The target is a bacterial Ner winged helix-turn-helix DNA-binding domain-containing protein: MKEDWHPADIIAAIRKKGSTLSAISRSVGLNSSTLNNALSRRWPKGERIIADFLETTPEKIWPSRYINYQIQRKNISNIVLKK

The starting binder is a nanobody (VHH) of 126 residues: EVQLVESGGGLVQPGGSLRLSCAASGRTNGVNLMAWFRQAPGQEREFVAGIKLIISKTLYADSVRGRFTNSRDNSKNTLYLQMNSLRAEDTAVYYCAASLSLRLSLVRRPDAMDYWGQGTLVTVSS

Backbone model:
Amino acid sequence: MKEDWHPADIIAAIRKKGSTLSAISRSVGLNSSTLNNALSRRWPKGERIIADFLETTPEKIWPSRYINYQIQRKNISNIVLKK
Amino acid sequence: EVQLVESGGGLVQPGGSLRLSCAASGRTNGVNLMAWFRQAPGQEREFVAGIKLIISKTLYADSVRGRFTNSRDNSKNTLYLQMNSLRAEDTAVYYCAASLSLRLSLVRRPDAMDYWGQGTLVTVSS
């Protein structure tokens, strides 16, 4: 998966599951508009909230934001295995 | 910081009905899953019914499907379990549980629950 979901596709997926971005934002104790920030910029906590609602992972929705995370995870595994 | 209080348990004959209530209070705005679990003596805690609150989607264990109905009162922050056609094997302590997770697949798992009530005893006996 090389391309991030378009923000419109994320919003549509949320609506197809019966909710809205603002309702999800309120359900986790944030202001109604706060979760919108995850659509425009990297915010791991907001990305995880959206991904959890959609029953997927942030890496599947925003692959470009998590390329470094995947590299870091491989490096940590290599360090642990060398012990 | 979330309190769950169950009520409505008691003694009932086979074929009878009971309605359990779970009142949630405290800092409930982060609660996204609620569920009923039950535990009979010598058994593990068993999923009964659950709900993803933001979309009102309900799930049931196969053993209770068609006999038990989960519902809630949006204005009172209360989850109900209507139990009909009760059988002896339904005898257990019934627990209300809540989770901060938005991931519905976790509603069946006791280890995914962040808050638990004290339980209410349901006895189905002649």

The site has a largely nonpolar patch around target Ala23, Ile24 and Phe53, bordered by the hydroxyl of Ser27 and an acidic stretch carrying Asp52 and Glu55. The nanobody's CDR1 loop reaches Ser27, CDR2 lies over the patch, and CDR3 runs along the acidic stretch. Residues are numbered sequentially along each chain, without an antibody numbering scheme.

All structures and outcomes here are computed predictions, and none comes from an experiment. Each mutant is built from and compared with the reference, meaning the best design so far.

What happens when N32Q lengthens an amide side chain in the binder's CDR1?

Prediction: affinity increases in the model. Binder Asn32 hydrogen-bonds to target Ser27, and Gln32 keeps that bond while also reaching the serine's backbone. The extra methylene probably lets the same polar group settle in a better position. Elsewhere, binder Leu102 gains contact with target Ile49. This mutant becomes the reference.

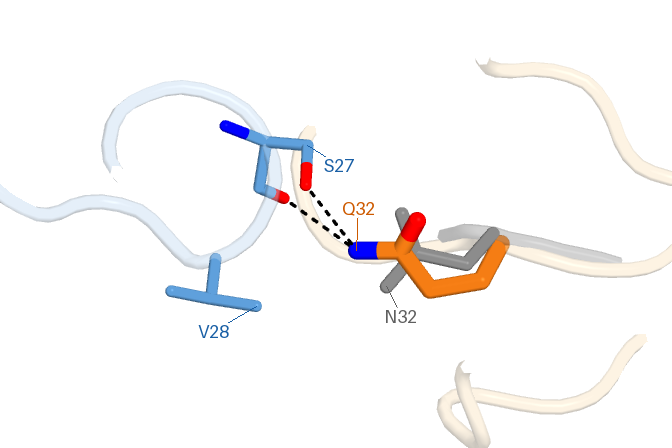
N32Q beside target Ser27 and Val28, with the old side chain in gray, the new one in orange and target residues in blue. In every panel, a dashed line is a polar contact in that particular model; a bond that most other predictions lack is treated as absent in the text.

Does V107I, which adds a carbon to a branched side chain in CDR3, make a difference?

Prediction: the mutant outperforms the reference in silico. Neither Val107 nor Ile107 stays in contact with the target, but binder Ile55 now meets target Ser19, and binder Leu102 meets target Ile24. The effect may therefore be indirect, through a shift in how the loops sit. V107I is carried forward with N32Q.

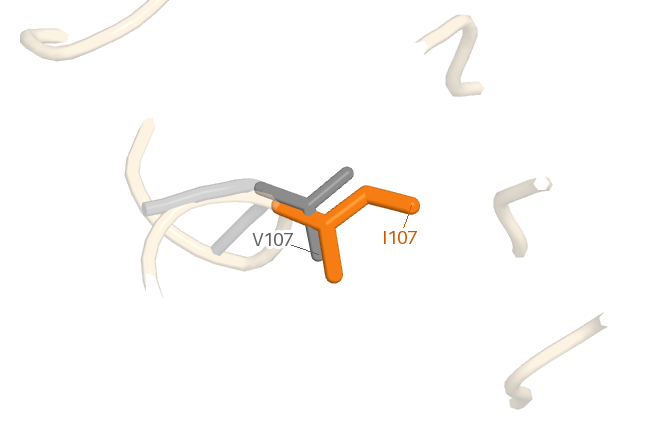
V107I, with no target residue near enough to be drawn.

How does the binder respond to K52I, which trades a charged CDR2 residue for a nonpolar one?

Prediction: computed affinity is lower. Binder Lys52 rests against target Phe53, whereas Ile52 makes no lasting contact with the target. Lysine has a long, flexible hydrocarbon stem that can lie along an aromatic ring. Isoleucine is shorter and branches next to the backbone, which may fit this spot less well. The mutation is dropped.

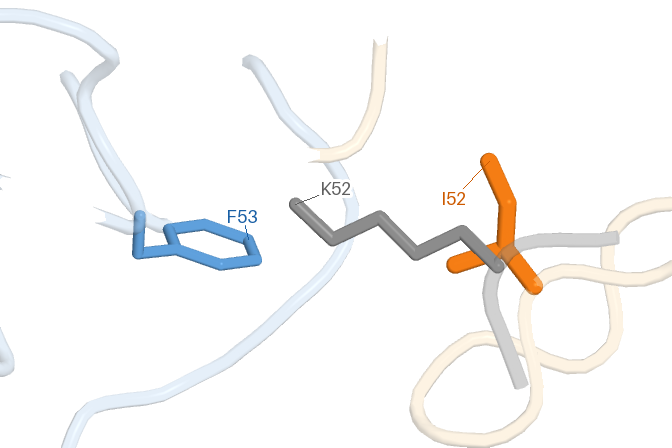
K52I, shown with target Phe53.

What follows when S105I replaces a small hydroxyl side chain in CDR3 with a hydrocarbon?

Prediction: the mutant underperforms in silico. Binder Ser105 hydrogen-bonds to target Glu55 through both its backbone and its side chain. Ile105 keeps the backbone bond and touches the glutamate, but has no hydroxyl to offer it. Binder Arg103 also loses its salt bridge to target Asp52 and its contact with Glu55, while binder Leu102 parts from target Ile24. The serine seems to help align this whole segment, and it stays.

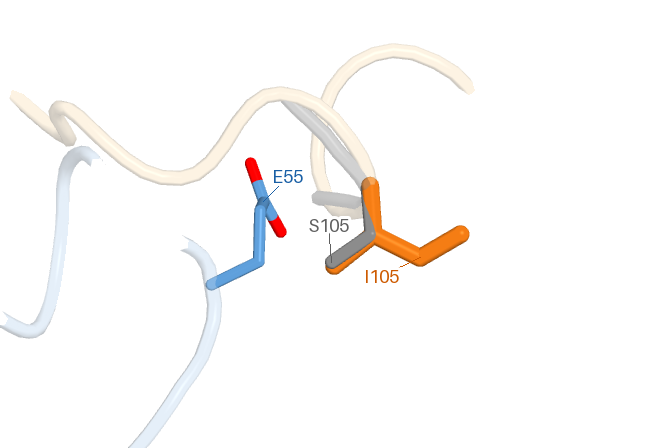
S105I, shown with target Glu55.

Where does K52N, which puts a short, neutral amide in CDR2, leave the design?

Prediction: modelled affinity decreases sharply. Binder Lys52 lies against target Phe53, but with Asn52 the nanobody cannot be placed reliably, so there are no new contacts to read. A short polar group is plausibly a poor neighbor for the ring. The reference remains N32Q+V107I.

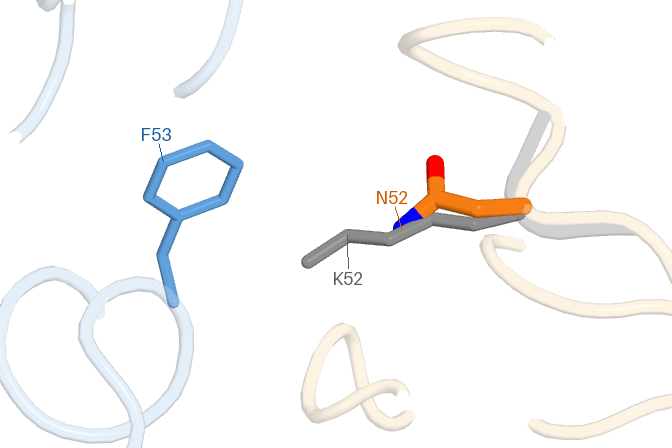
K52N laid onto the earlier design's pose, with target Phe53.

And if K52L puts leucine at the same position?

Prediction: this mutation is expected to be advantageous. Binder Leu52 only grazes target Phe53, which Lys52 contacts more fully, and binder Leu102 loses touch with target Ile24 and Ile49. The contacts do not explain the gain. Removing the charge is not sufficient, since isoleucine and asparagine do that too. Perhaps a nonpolar side chain that branches farther from the backbone suits the loop. The reference is now N32Q+K52L+V107I.

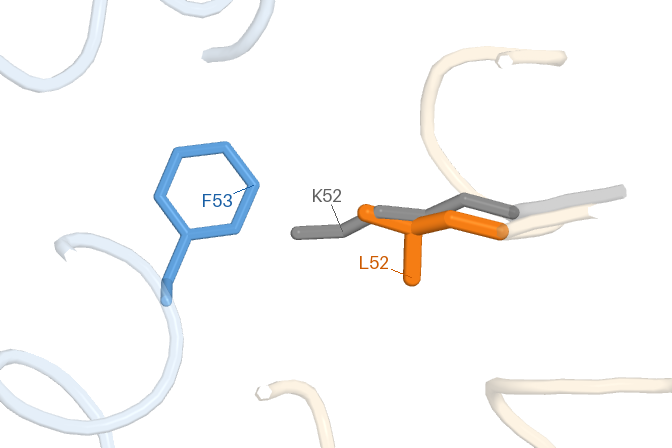
K52L next to target Phe53.

What does an aromatic ring do in CDR3 when L104F introduces it?

Prediction: computed affinity is essentially unchanged. Binder Leu104 and Phe104 both hydrogen-bond to target Glu55 through their backbone. That bond does not call for a particular side chain, which probably explains why one large nonpolar residue can stand in for another. The reference keeps Leu104.

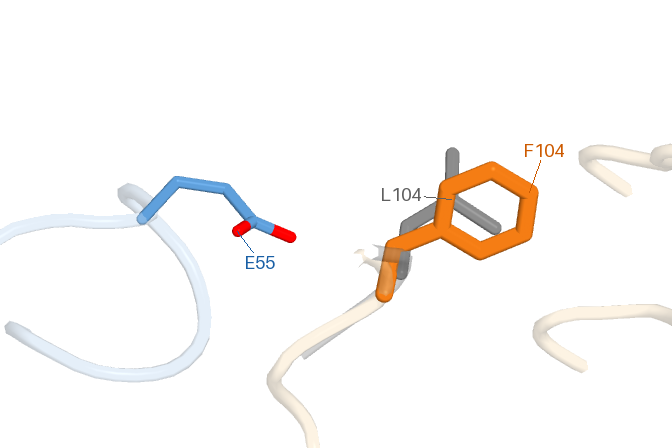
L104F, shown with target Glu55.

How does R103G, which removes the neighboring side chain altogether, fare?

Prediction: it is expected to be severely damaging. Binder Arg103 forms a salt bridge with target Asp52, lies against Asp52 and Glu55, and hydrogen-bonds to the backbone of Thr56. The Gly103 mutant yields no dependable bound arrangement. Glycine supplies neither the charge nor the reach that suits this acidic stretch, and it may loosen the loop as well. Arg103 is retained.

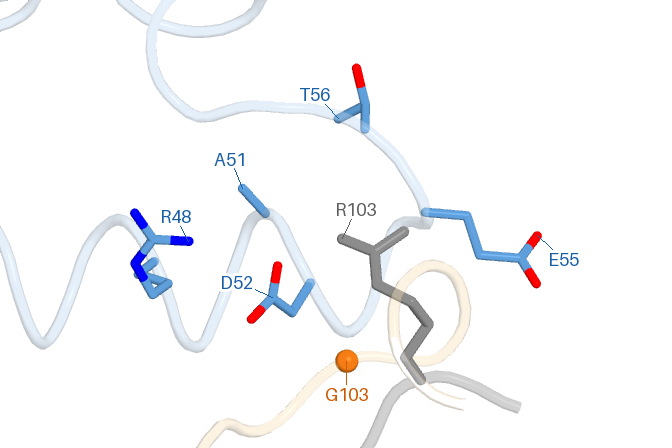
R103G with target Arg48, Ala51, Asp52, Glu55 and Thr56.

What is the effect of I54M, which makes a nonpolar CDR2 side chain longer and more flexible?

Prediction: modelled affinity decreases. In the current reference, binder Ile54 sits against target Ala23, Ile24 and Ser27. Met54 keeps Ala23 and Ile24 but exchanges Ser27 for Phe53. Both residues are hydrophobic, so shape is the likelier cause, with the compact isoleucine fitting the helix surface more snugly. The mutation is not kept.

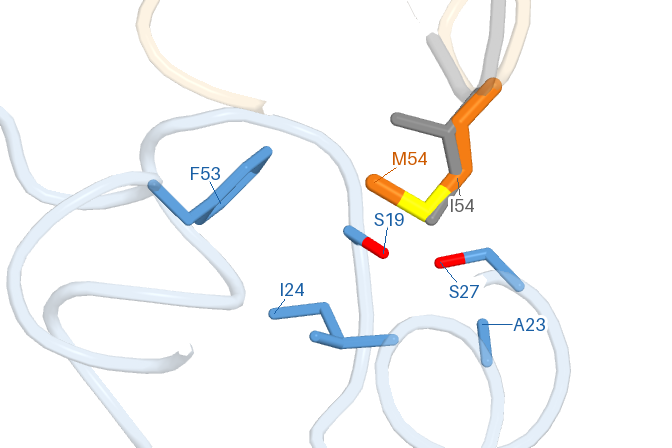
I54M among target Ser19, Ala23, Ile24, Ser27 and Phe53.

Does it matter if T58Q swaps one polar residue for a longer one farther along CDR2?

Prediction: the mutation is tolerated in the model, with no clear gain or loss. Neither Thr58 nor Gln58 of the binder engages the target steadily, so the added reach apparently finds no partner. The reference stays as it is.

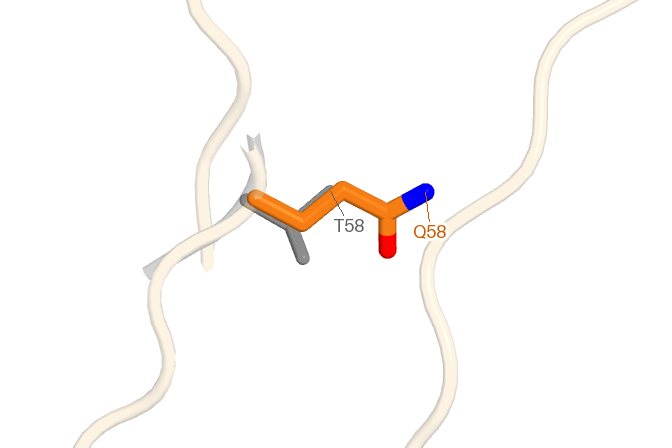
T58Q, with no target residue within drawing range.

What happens when I54P brings proline's ring into CDR2?

Prediction: the mutant underperforms by a wide margin in silico. Binder Ile54 covers target Ala23, Ile24 and Ser27, but Pro54 touches only Ser27, giving up the nonpolar partners. Proline also restricts the backbone and lacks an amide hydrogen, so a distorted loop may add to the cost. Ile54 remains.

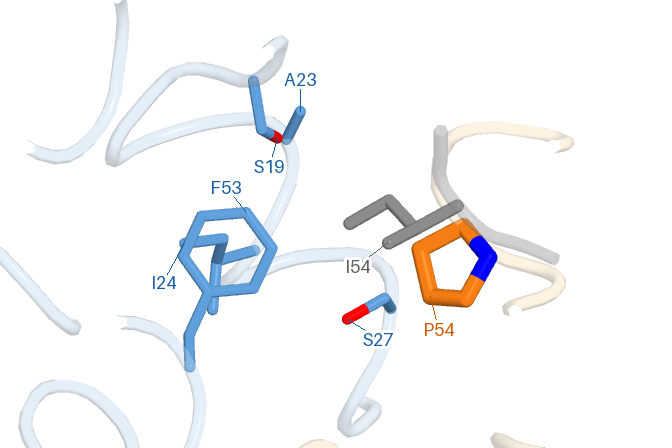
I54P with target Ser19, Ala23, Ile24, Ser27 and Phe53.

How does the interface take L52W, which places a large aromatic side chain in CDR2?

Prediction: affinity is computed to be lower. Binder Leu52 just brushes target Phe53, while Trp52 presses against both Phe53 and Lys17. Its neighbors rearrange, however: binder Ile54 gains target Phe53 but loses Ala23, binder Ile55 loses Phe53, and binder Leu104 gives up its backbone bond to target Glu55. The bulky indole seems to make its own contacts at the expense of the surrounding fit. Leu52 stays.

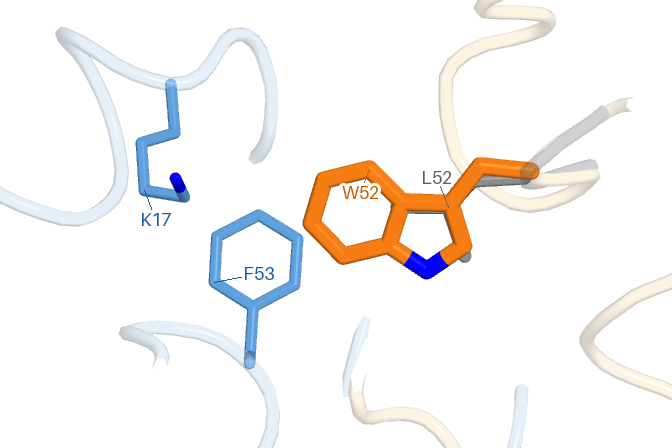
L52W beside target Lys17 and Phe53.

What comes of reversing a charge in CDR3 with R103D?

Prediction: modelled affinity is far lower. Binder Arg103 pairs with target Asp52 and reaches the backbone of Thr56, whereas the Asp103 mutant has no trustworthy placement on the target. A carboxylate here would probably be repelled by target Asp52 and Glu55. Since glycine also fares badly, losing arginine's interactions may be enough to account for the drop. The reference is unchanged.

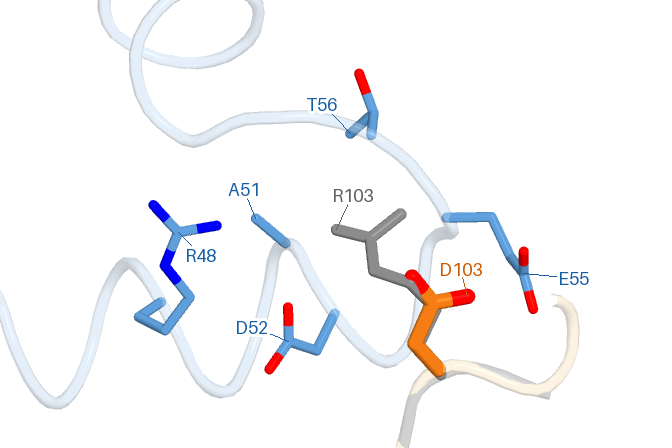
R103D superimposed on the earlier design's pose, with target Arg48, Ala51, Asp52, Glu55 and Thr56.

Suppose L102S makes a nonpolar CDR3 residue small and polar: what then?

Prediction: the mutation is highly damaging in the model. Binder Leu102 leans on target Phe53, and with Ser102 the geometry of the complex is too uncertain to interpret. Serine presumably cannot shield the aromatic ring from water as leucine does. The mutant is set aside.

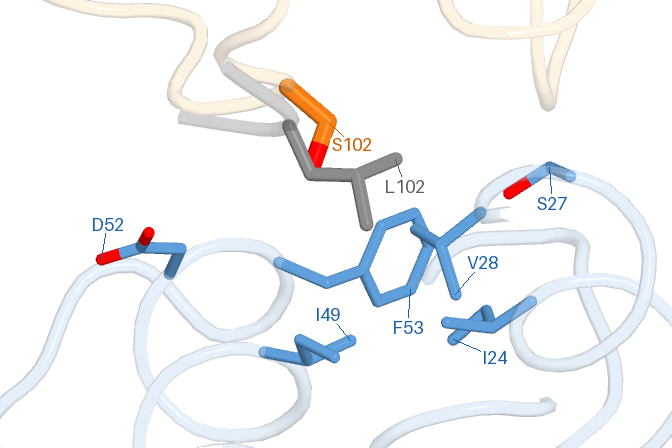
L102S laid onto the earlier design's pose, with target Ile24, Ser27, Val28, Ile49, Asp52 and Phe53.

How does L102H, which offers a polar ring at that position, compare with the reference?

Prediction: computed affinity decreases steeply. Like leucine, binder His102 contacts target Phe53, and it adds a hydrogen bond to target Ser27. Meanwhile, binder Gln32 loses a hydrogen bond to that same serine. The new bond may merely displace an existing one, while the imidazole pays a price for leaving water to enter mostly nonpolar surroundings. Leu102 is kept.

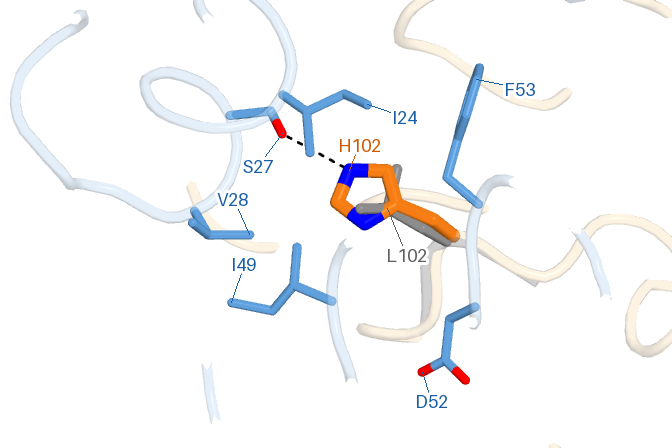
L102H among target Ile24, Ser27, Val28, Ile49, Asp52 and Phe53.

What changes when S56G strips a small side chain from CDR2?

Prediction: the mutant performs on a par with the reference in silico. Binder Ser56 has no persistent target contact, and neither does Gly56. The hydroxyl appears dispensable and the extra backbone freedom brings no evident benefit, so the mutation is not carried forward.

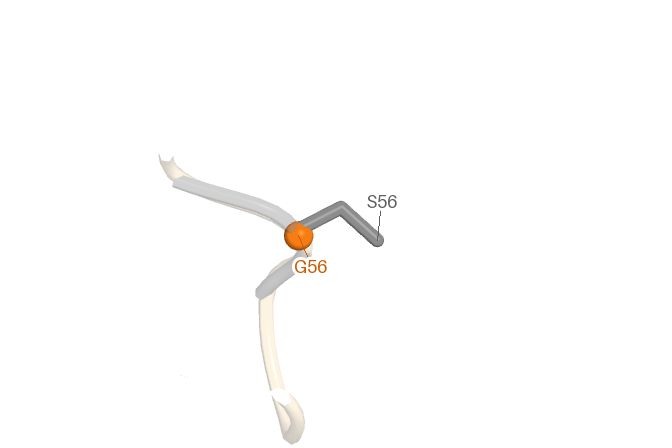
S56G, with no target residue close enough to show.

What does L102T, with both a methyl and a hydroxyl group, do in CDR3?

Prediction: affinity is much lower in the model. Binder Thr102 preserves leucine's contact with target Phe53 and adds a hydrogen bond to that residue's backbone, so the contacts alone do not explain the loss. Threonine may bury too little nonpolar surface for the new bond to compensate. The reference retains leucine.

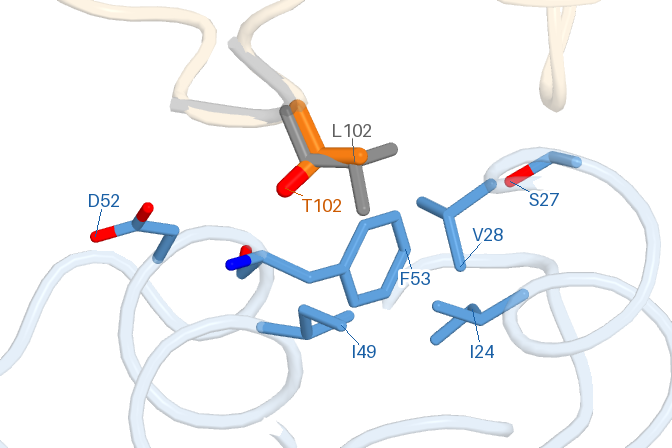
L102T with target Ile24, Ser27, Val28, Ile49, Asp52 and Phe53.

And how does L102Y fare, setting an aromatic side chain near target Phe53?

Prediction: the mutant greatly underperforms in silico. Binder Leu102 nestles against Phe53, but no convincing complex emerges with Tyr102. Aromatic rings can stack, yet tyrosine may be too large and rigid here, and like serine, histidine and threonine it introduces a polar group. The mutation is discarded.

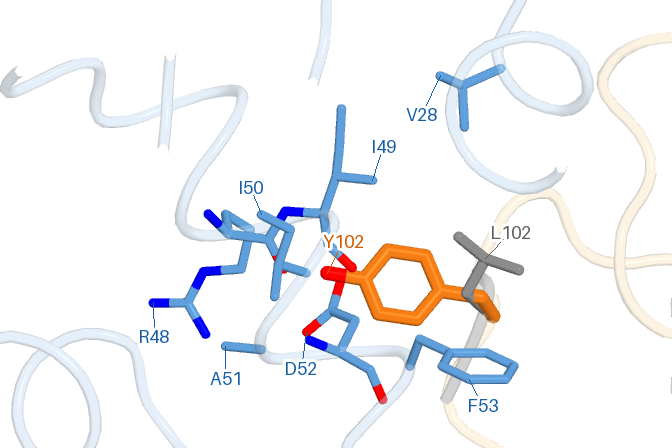
L102Y overlaid on the earlier design's pose, with target residues including Val28, Ile49, Asp52 and Phe53.

The best design overall is N32Q+K52L+V107I, with a confidently modelled interface and far higher predicted affinity than the start: EVQLVESGGGLVQPGGSLRLSCAASGRTNGVQLMAWFRQAPGQEREFVAGILLIISKTLYADSVRGRFTNSRDNSKNTLYLQMNSLRAEDTAVYYCAASLSLRLSLIRRPDAMDYWGQGTLVTVSS

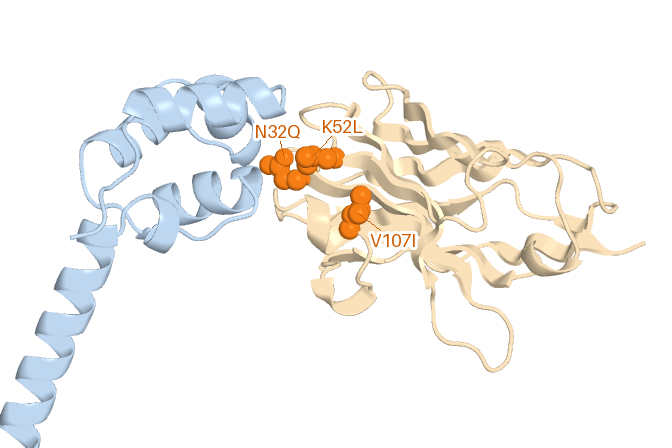
The final complex, with the target in pale blue, the binder in pale orange and the side chains that differ from the start as orange spheres.

Against this target, the predictions favor a binder that covers the nonpolar patch with medium-sized aliphatic side chains. Binder Ile54 fits against target Ala23, Ile24 and Ser27, binder Ile55 spans target Gly18, Ser19 and Phe53, and binder Leu102 also meets Phe53. Leucine is the best residue tried at binder position 52, and isoleucine is preferred to valine at 107, although they make little or no direct contact.

Around the patch, the predictions favor matched polar groups. Binder Arg103 brings a long, positive side chain to target Asp52, the hydroxyl of binder Ser105 and the backbone at 104 and 105 hold target Glu55, and binder Gln32 reaches target Ser27. Binder positions 56, 58 and 104 each accept the one substitution tried.

The changes to avoid in the binder, by these predictions, are removing or reversing the charge at 103, polar or bulky aromatic residues at 102, methionine and especially proline at 54, isoleucine at 105, and isoleucine, tryptophan or especially asparagine at 52. An added contact or hydrogen bond appears worthwhile only when the side chain also suits its surroundings and leaves its neighbors' interactions intact.